Mutations in a minibinder against an Amycolatopsis DUF6292 domain-containing protein

Target sequence: MFPNPGLDPQSRPARGLRRYIGLVEEELGLSGHGSFVQLDAPLSAYLAIDGHVPAFPDRDVALLWDERYGWSLAVEARCGEDLLVLAYLGGQVAPAPRVVAAFVRRALAGEAAGTPEPEVLPAPDLHDELGAYAPVAEKLLAAG

Starting binder sequence: SKDEEKVIRIITRLAEIYERLVNEPDLSEEELVSIFNNLHMYLVKVEKIYEKYGDEFLEIVMEIILILISMTLEKIRQQ

Predicted structure:
Amino acid sequence: MFPNPGLDPQSRPARGLRRYIGLVEEELGLSGHGSFVQLDAPLSAYLAIDGHVPAFPDRDVALLWDERYGWSLAVEARCGEDLLVLAYLGGQVAPAPRVVAAFVRRALAGEAAGTPEPEVLPAPDLHDELGAYAPVAEKLLAAG
Amino acid sequence: SKDEEKVIRIITRLAEIYERLVNEPDLSEEELVSIFNNLHMYLVKVEKIYEKYGDEFLEIVMEIILILISMTLEKIRQQ
């Protein structure tokens, strides 16, 4: 069974998702070299984070997003292959980039952030929300 | 080098993931999502190394990771 199709890469929601992830990277001061966006369902993204959480000072940190659980922060398992999710942001699936950045900064500072358990977040308008981030086509400028 | 050691470790883990996907028909959604997230992490790490060296072998590694992602997505969709 295939509950959800993916997004056409050229569609407004797909372009919006890529831009949204880029804005989160900008809020975190990331170069954009350590991210991946998956357009097949479930929609998801992976962002490599510069820095370390105090509880795991020797482990790489990742910021994860998907359309069901929203944002979460994880550390790389040193001897295993799995990421260990430490906290879920909760609330909205696609909150403003500043909200995401605040979540990450609190976690890296060793402060309480988010919750330890995942929860599926309702987002019936997610594609429209993502589409609002889509950039304006530069070819409109050439037509003028 | 440290980059070579990292690539070798990633390839080893890709083989382990392949074995799980083929030989464990009852992987839970939680386990499949974990595998899925790990594969994206490995893809990003290999892409960074590829940017340094342009090695054709790393292109093959990235193709393998993309295949494994596709396999994992198919299993997630079957849940």
């Amino acid at each position: 069974m295939f509950p959800n199709p993916g997004l056409d890469p050229q569609s407004r929601p797909a372009r919006g998702l890529r831009r949204y992830i880029g804005l989160v990277e900008e809020e975190l001061g990331l170069s954009g070299h350590g991210s991946f966006v998956q357009l097949d369902a479930p929609l998801s993204a992976y962002l490599a984070i510069d820095g370390h959480v105090p509880a795991f000072p020797d482990r790489d940190v990742a910021l994860l997003w998907d359309e069901r659980y929203g944002w979460s922060l994880a550390v790389e398992a040193r001897c295993g292959e799995d990421l260990l999710v430490l906290a879920y942001l909760g609330g909205q699936v696609a909150p403003a980039p500043r909200v995401v950045a605040a979540f990450v900064r609190r976690a890296l500072a060793g402060e309480a952030a988010g919750t330890p358990e995942p929860e599926v977040l309702p987002a019936p308008d997610l594609h429209d929300e993502l589409g609002a981030y889509a950039p304006v086509a530069e070819k409109l400028l050439a037509a003028g | 080098s440290k980059d070579e050691e990292k690539v070798i470790r990633i390839i080893t883990r890709l083989a382990e993931i392949y074995e799980r996907l083929v030989n464990e028909p009852d992987l839970s959604e939680e386990e499949l999502v974990s595998i899925f997230n790990n594969l994206h992490m490995y893809l990003v790490k290999v892409e960074k190394i590829y940017e340094k060296y342009g090695d054709e072998f790393l292109e093959i590694v990235m193709e393998i990771i993309l295949i494994l992602i596709s396999m994992t997505l198919e299993k997630i969709r079957q849940q």

The site on the target was a set of strands bearing Phe36, Tyr46, Leu64 and Leu83, bordered by acidic residues including Asp40, Asp60, Asp66, Glu76, Glu81 and Asp82. The 79-residue binder laid its second helix across these strands, with support from its first and third. All structures and outcomes here came from computational predictions assessed at the interface, and none was measured.

The first design carried N38H in helix 2, where the binder's asparagine had hydrogen-bonded to target Asp82 and the backbone of Leu83. The mutation was predicted to be harmful and was dropped. The model could not place this binder reliably, so a poor fit of the histidine ring is only a guess.

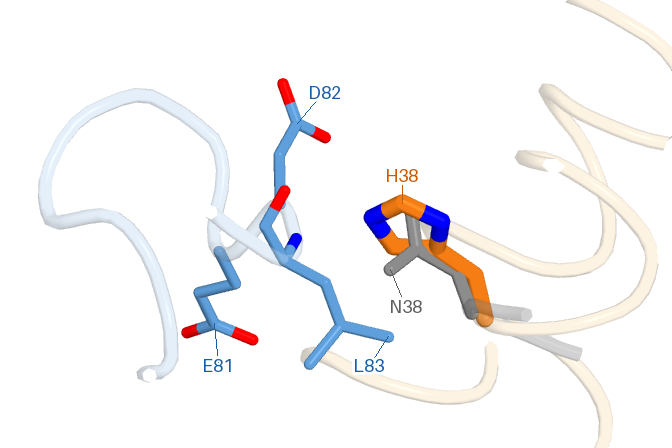
N38H near target Glu81, Asp82 and Leu83, with the old side chain in gray, the new one in orange and target residues in blue. In every panel, a dashed line is a polar contact in that particular model; the text counts only contacts that most of the models share.

F36L replaced a helix 2 phenylalanine that rested against target Gln38. By the model, this design was far more likely to bind, and it became the parent sequence. Leu36 met target Pro42, while binder His40 gained a hydrogen bond to Gln38 and binder Arg13 stopped packing against Glu81. Removing the rigid ring may have let the helix settle better around Gln38.

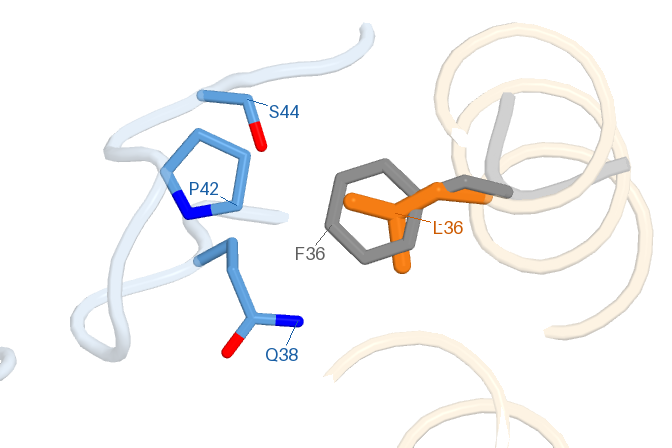
F36L with target Gln38, Pro42 and Ser44.

In helix 1, R13K changed an arginine that now formed a salt bridge with target Asp82. The swap was predicted to be harmless, but offered no gain and was not kept. Lysine held the same bridge and touched target Gly80 and Glu81, suggesting that either positive side chain could serve.

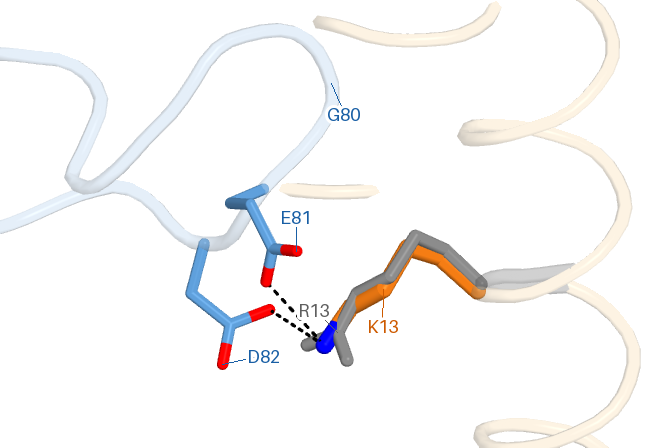
R13K beside target Gly80, Glu81 and Asp82.

N38L and Y42R came together in helix 2. Asn38 had its hydrogen bonds to target Asp82 and Leu83, whereas Tyr42 only grazed the loop from Gly80 to Asp82. Predicted binding hardly moved, and the parent sequence stayed. Leu38 touched Asp82 without hydrogen bonding, and Arg42 formed a salt bridge with target Glu76 and a hydrogen bond to the Gly80 backbone. Gains at one position may have offset losses at the other, though neither mutation was tried alone.

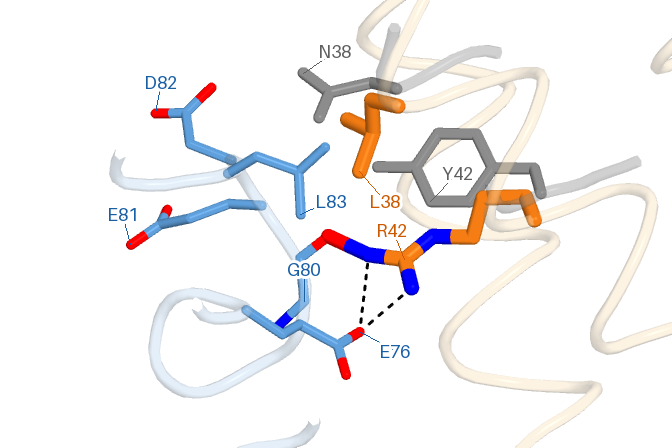
N38L and Y42R among target Glu76, Gly80, Glu81, Asp82 and Leu83.

The next design paired V44K with K45E. In helix 2, Val44 had nestled against target Gly34, Ser35 and Tyr46, and Lys45 had formed salt bridges with Asp60 and Glu76. The pair was predicted to weaken binding greatly and was discarded. No dependable bound arrangement emerged. A charge in valine's snug position, an acid facing two target acids, or both could have been responsible.

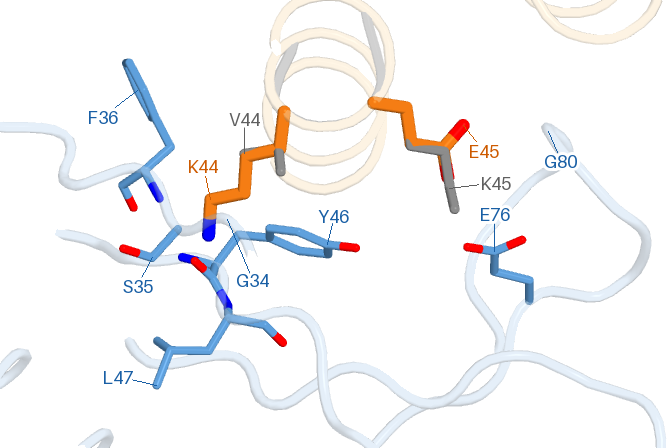
V44K and K45E, laid onto the parent's pose, near target Gly34, Ser35, Tyr46 and Glu76.

L73D altered a helix 3 leucine lying against target Gln38 and Asp40. The model rated this design far less likely to bind, and it was set aside. Asp73 sat near the like charge of Asp40, and the binder shifted, making some new contacts but losing those with target Arg68, Pro42 and Leu64. Repulsion and the loss of leucine's packing probably both contributed.

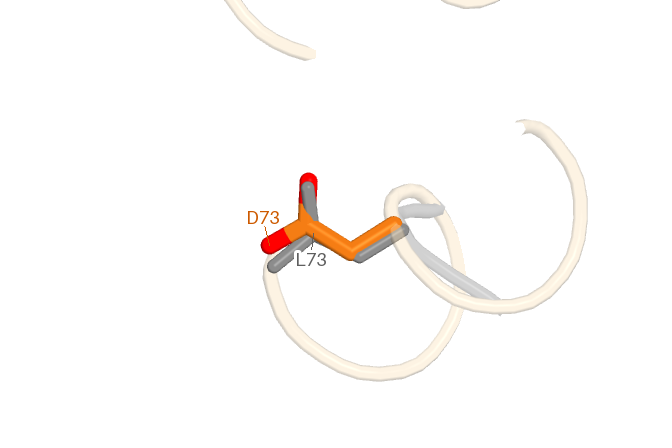
L73D, with the parent binder laid onto the new pose.

N38E was combined with I69V, changing the binder's hydrogen-bonding partner for target Asp82 and Leu83 along with a helix 3 isoleucine that brushed target Gln38. Together they were predicted to be very harmful, and neither was kept. Glu38 pressed a negative charge against Asp82, while Val69 still only brushed Gln38. Repulsion seemed the likelier cause, although the two mutations were not separated.

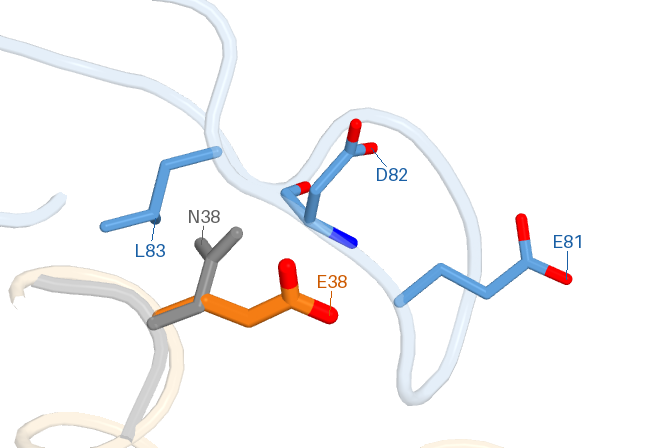
N38E with target Glu81, Asp82 and Leu83.

L43Y exchanged a helix 2 leucine that leaned on target Phe36. It was predicted to strengthen binding and entered the parent sequence. Tyr43 kept the contact, and binder Leu66 and Ile69 now reached Phe36 as well. The broader aromatic side chain plausibly gave the target's ring a better surface to lie against.

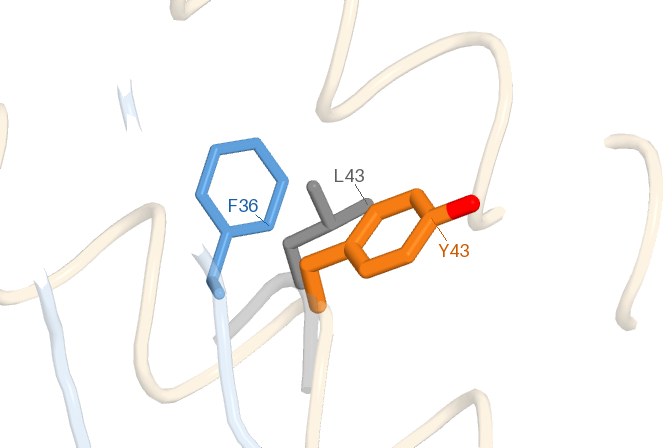
L43Y next to target Phe36.

E30L changed a helix 2 glutamate with no consistent partner on the target. The design was about as likely to bind as its parent, by the model, and was not adopted. Leu30 reached target Tyr69 and Pro118, and binder Arg9 and Arg77 gained hydrogen bonds to the target backbone, but packing against target Cys79 and Pro42 was lost. These changes may have cancelled out.

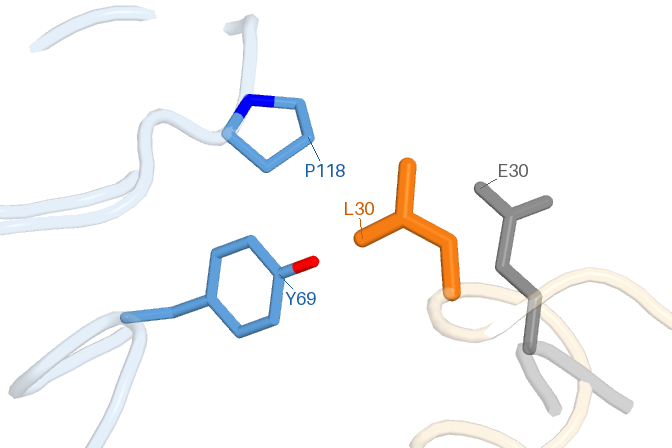
E30L with target Tyr69 and Pro118.

Another design joined R13K to M41K. Binder Arg13 was then hydrogen-bonded to the backbone of target Gly80, and Met41, in helix 2, sat among target Tyr46, Glu76 and Leu83. Predicted binding weakened sharply, so the parent sequence stood. Lys41 put a charge against Tyr46 and Leu83, Lys13 paired with target Glu81 but approached the positive Arg78, and binder Asn38 lost hold of Asp82. Because R13K alone had been tolerated in an earlier parent, burying a charge at position 41 was the more probable cause.

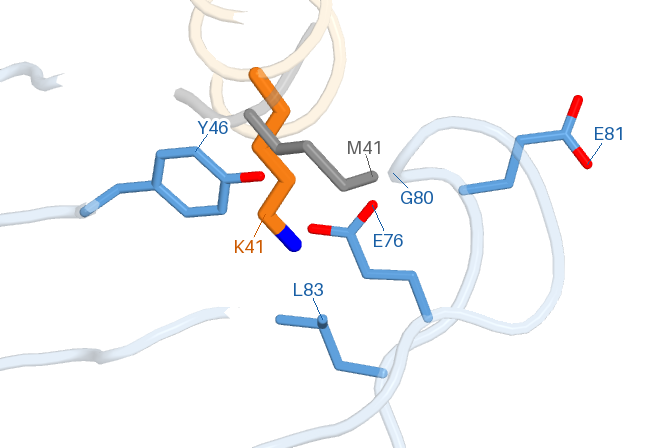
M41K amid target Tyr46, Glu76, Gly80, Glu81 and Leu83.

In helix 3, I76L replaced an isoleucine in contact with target Pro42. This was predicted to make little difference and was not carried forward. Leucine met the same proline, so the branching of the side chain apparently mattered little.

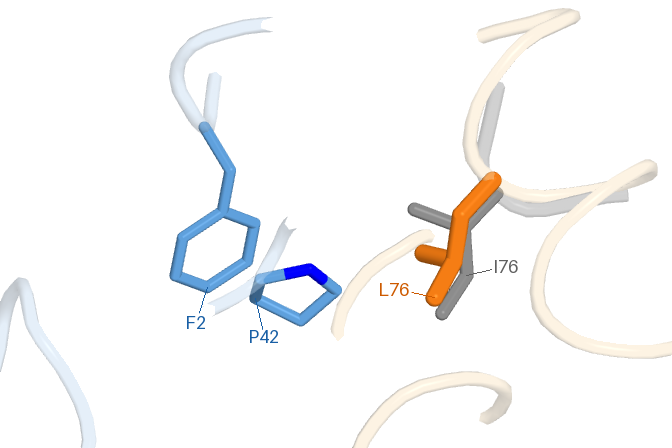
I76L near target Phe2 and Pro42.

K6L and L36R were made together. Lys6, in helix 1, had no lasting contact with the target, and binder Leu36 lay against target Pro42. The combination was predicted to be helpful, and both mutations joined the parent sequence. Arg36 hydrogen-bonded to target Ser44 and formed a salt bridge with Asp66, while Leu6 merely skimmed Gly80. Binder Arg77 also gained a hydrogen bond to the backbone of target Ala41. The polar contacts of the long, flexible Arg36 offered the readiest explanation, but no design isolated their effect.

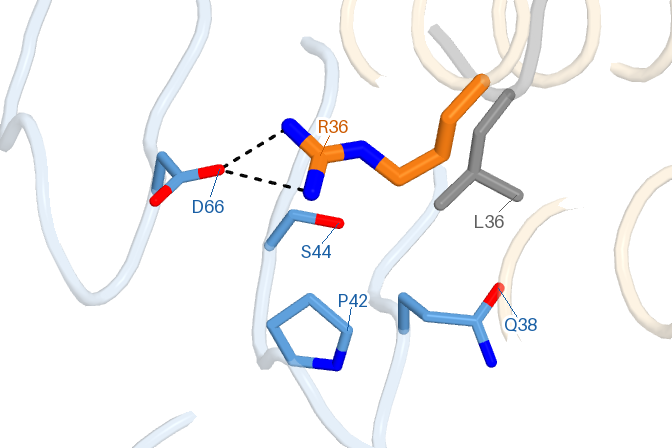
L36R with target Gln38, Pro42, Ser44 and Asp66.

L66V shortened a helix 3 side chain that touched target Phe36. The model judged it harmless, and the parent sequence was retained. Val66 no longer reached the target consistently, which suggested that this contact was dispensable.

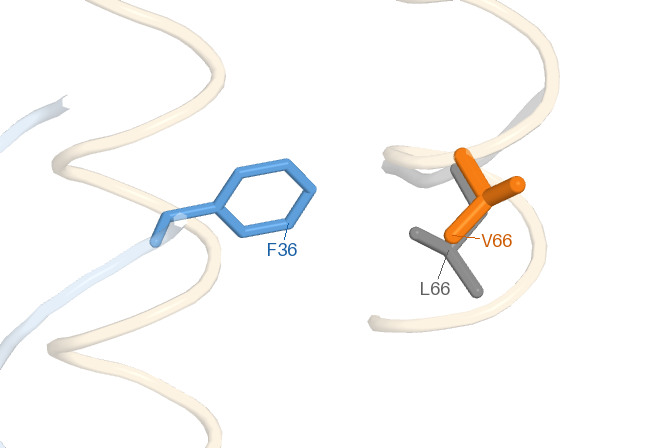
L66V and target Phe36.

L66R put a long, charged side chain in place of the same leucine beside target Phe36. Predicted binding was again essentially unchanged, and leucine stayed. Arg66 found no regular partner, and presumably the position was open enough for its charge to face solvent.

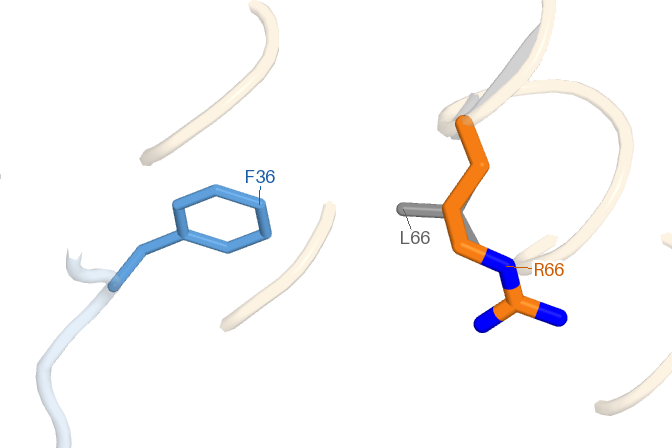
L66R and target Phe36.

Near the end of helix 3, R77V removed an arginine that touched target Pro5 and Ala41 and hydrogen-bonded to the Ala41 backbone. By the model, binding was about as likely as before, and the mutation was not taken up. Val77 made only glancing contact with Ala41 and Pro42, so the arginine's peripheral contacts probably added little.

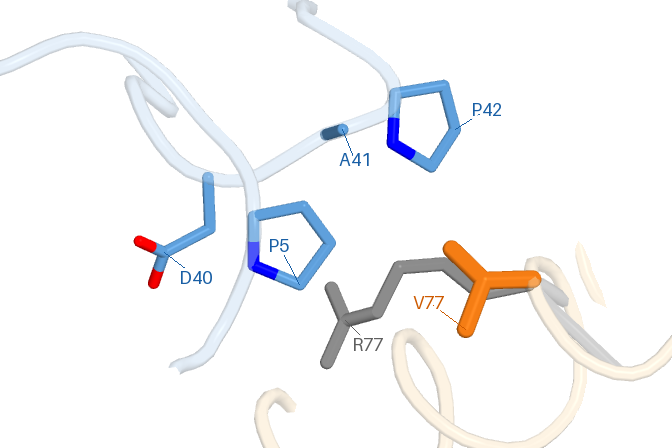
R77V by target Pro5, Asp40, Ala41 and Pro42.

K45H replaced the helix 2 lysine that bridged target Asp60 and Glu76. It was predicted to be neutral, leaving the parent sequence in place. His45 hydrogen-bonded to Glu76, and binder Lys48 gained a hydrogen bond to the backbone of target His33. These bonds may have made up for the lost salt bridges.

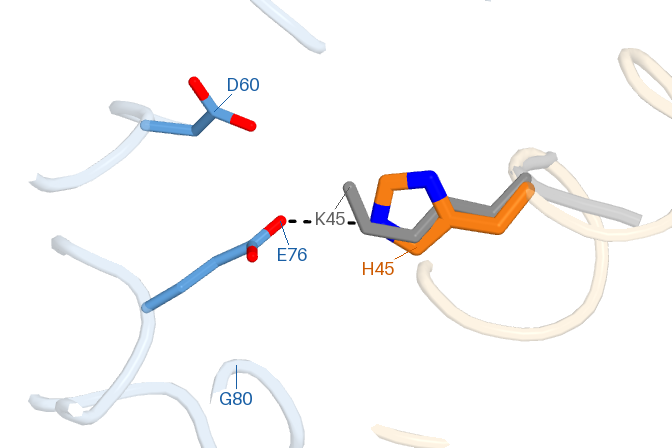
K45H with target Asp60, Glu76 and Gly80.

The best design differed from the start by K6L, F36R (by way of leucine) and L43Y. It had a confidently modelled interface and was predicted to be far more likely to bind than the starting binder.

Final binder sequence: SKDEELVIRIITRLAEIYERLVNEPDLSEEELVSIRNNLHMYYVKVEKIYEKYGDEFLEIVMEIILILISMTLEKIRQQ

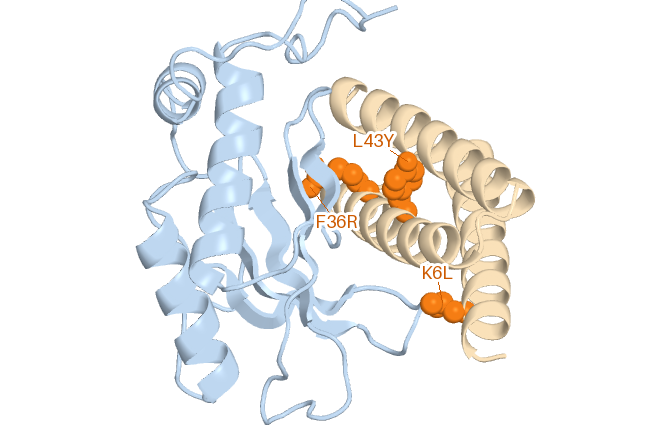
The final complex, with the target in pale blue, the binder in pale orange and the side chains that differ from the start as orange spheres.

Overall, the predictions favored an interface carried by helix 2, with an uncharged center and positive or polar side chains facing the surrounding acids. In the center, binder His40, Met41 and Val44 covered target Tyr46, and tyrosine outdid leucine at position 43 against target Phe36. At binder position 36, leucine was much preferred to phenylalanine, and the best design had an arginine reaching target Asp66. Asparagine suited position 38, lysine or histidine position 45, arginine or lysine position 13, and leucine position 73. Binder positions 30, 66, 76 and 77 tolerated the substitutions tried. The predictions argued against histidine at 38 and aspartate at 73 and, on the less direct evidence of paired mutations, against glutamate at 38 or 45 and lysine at 41 or 44.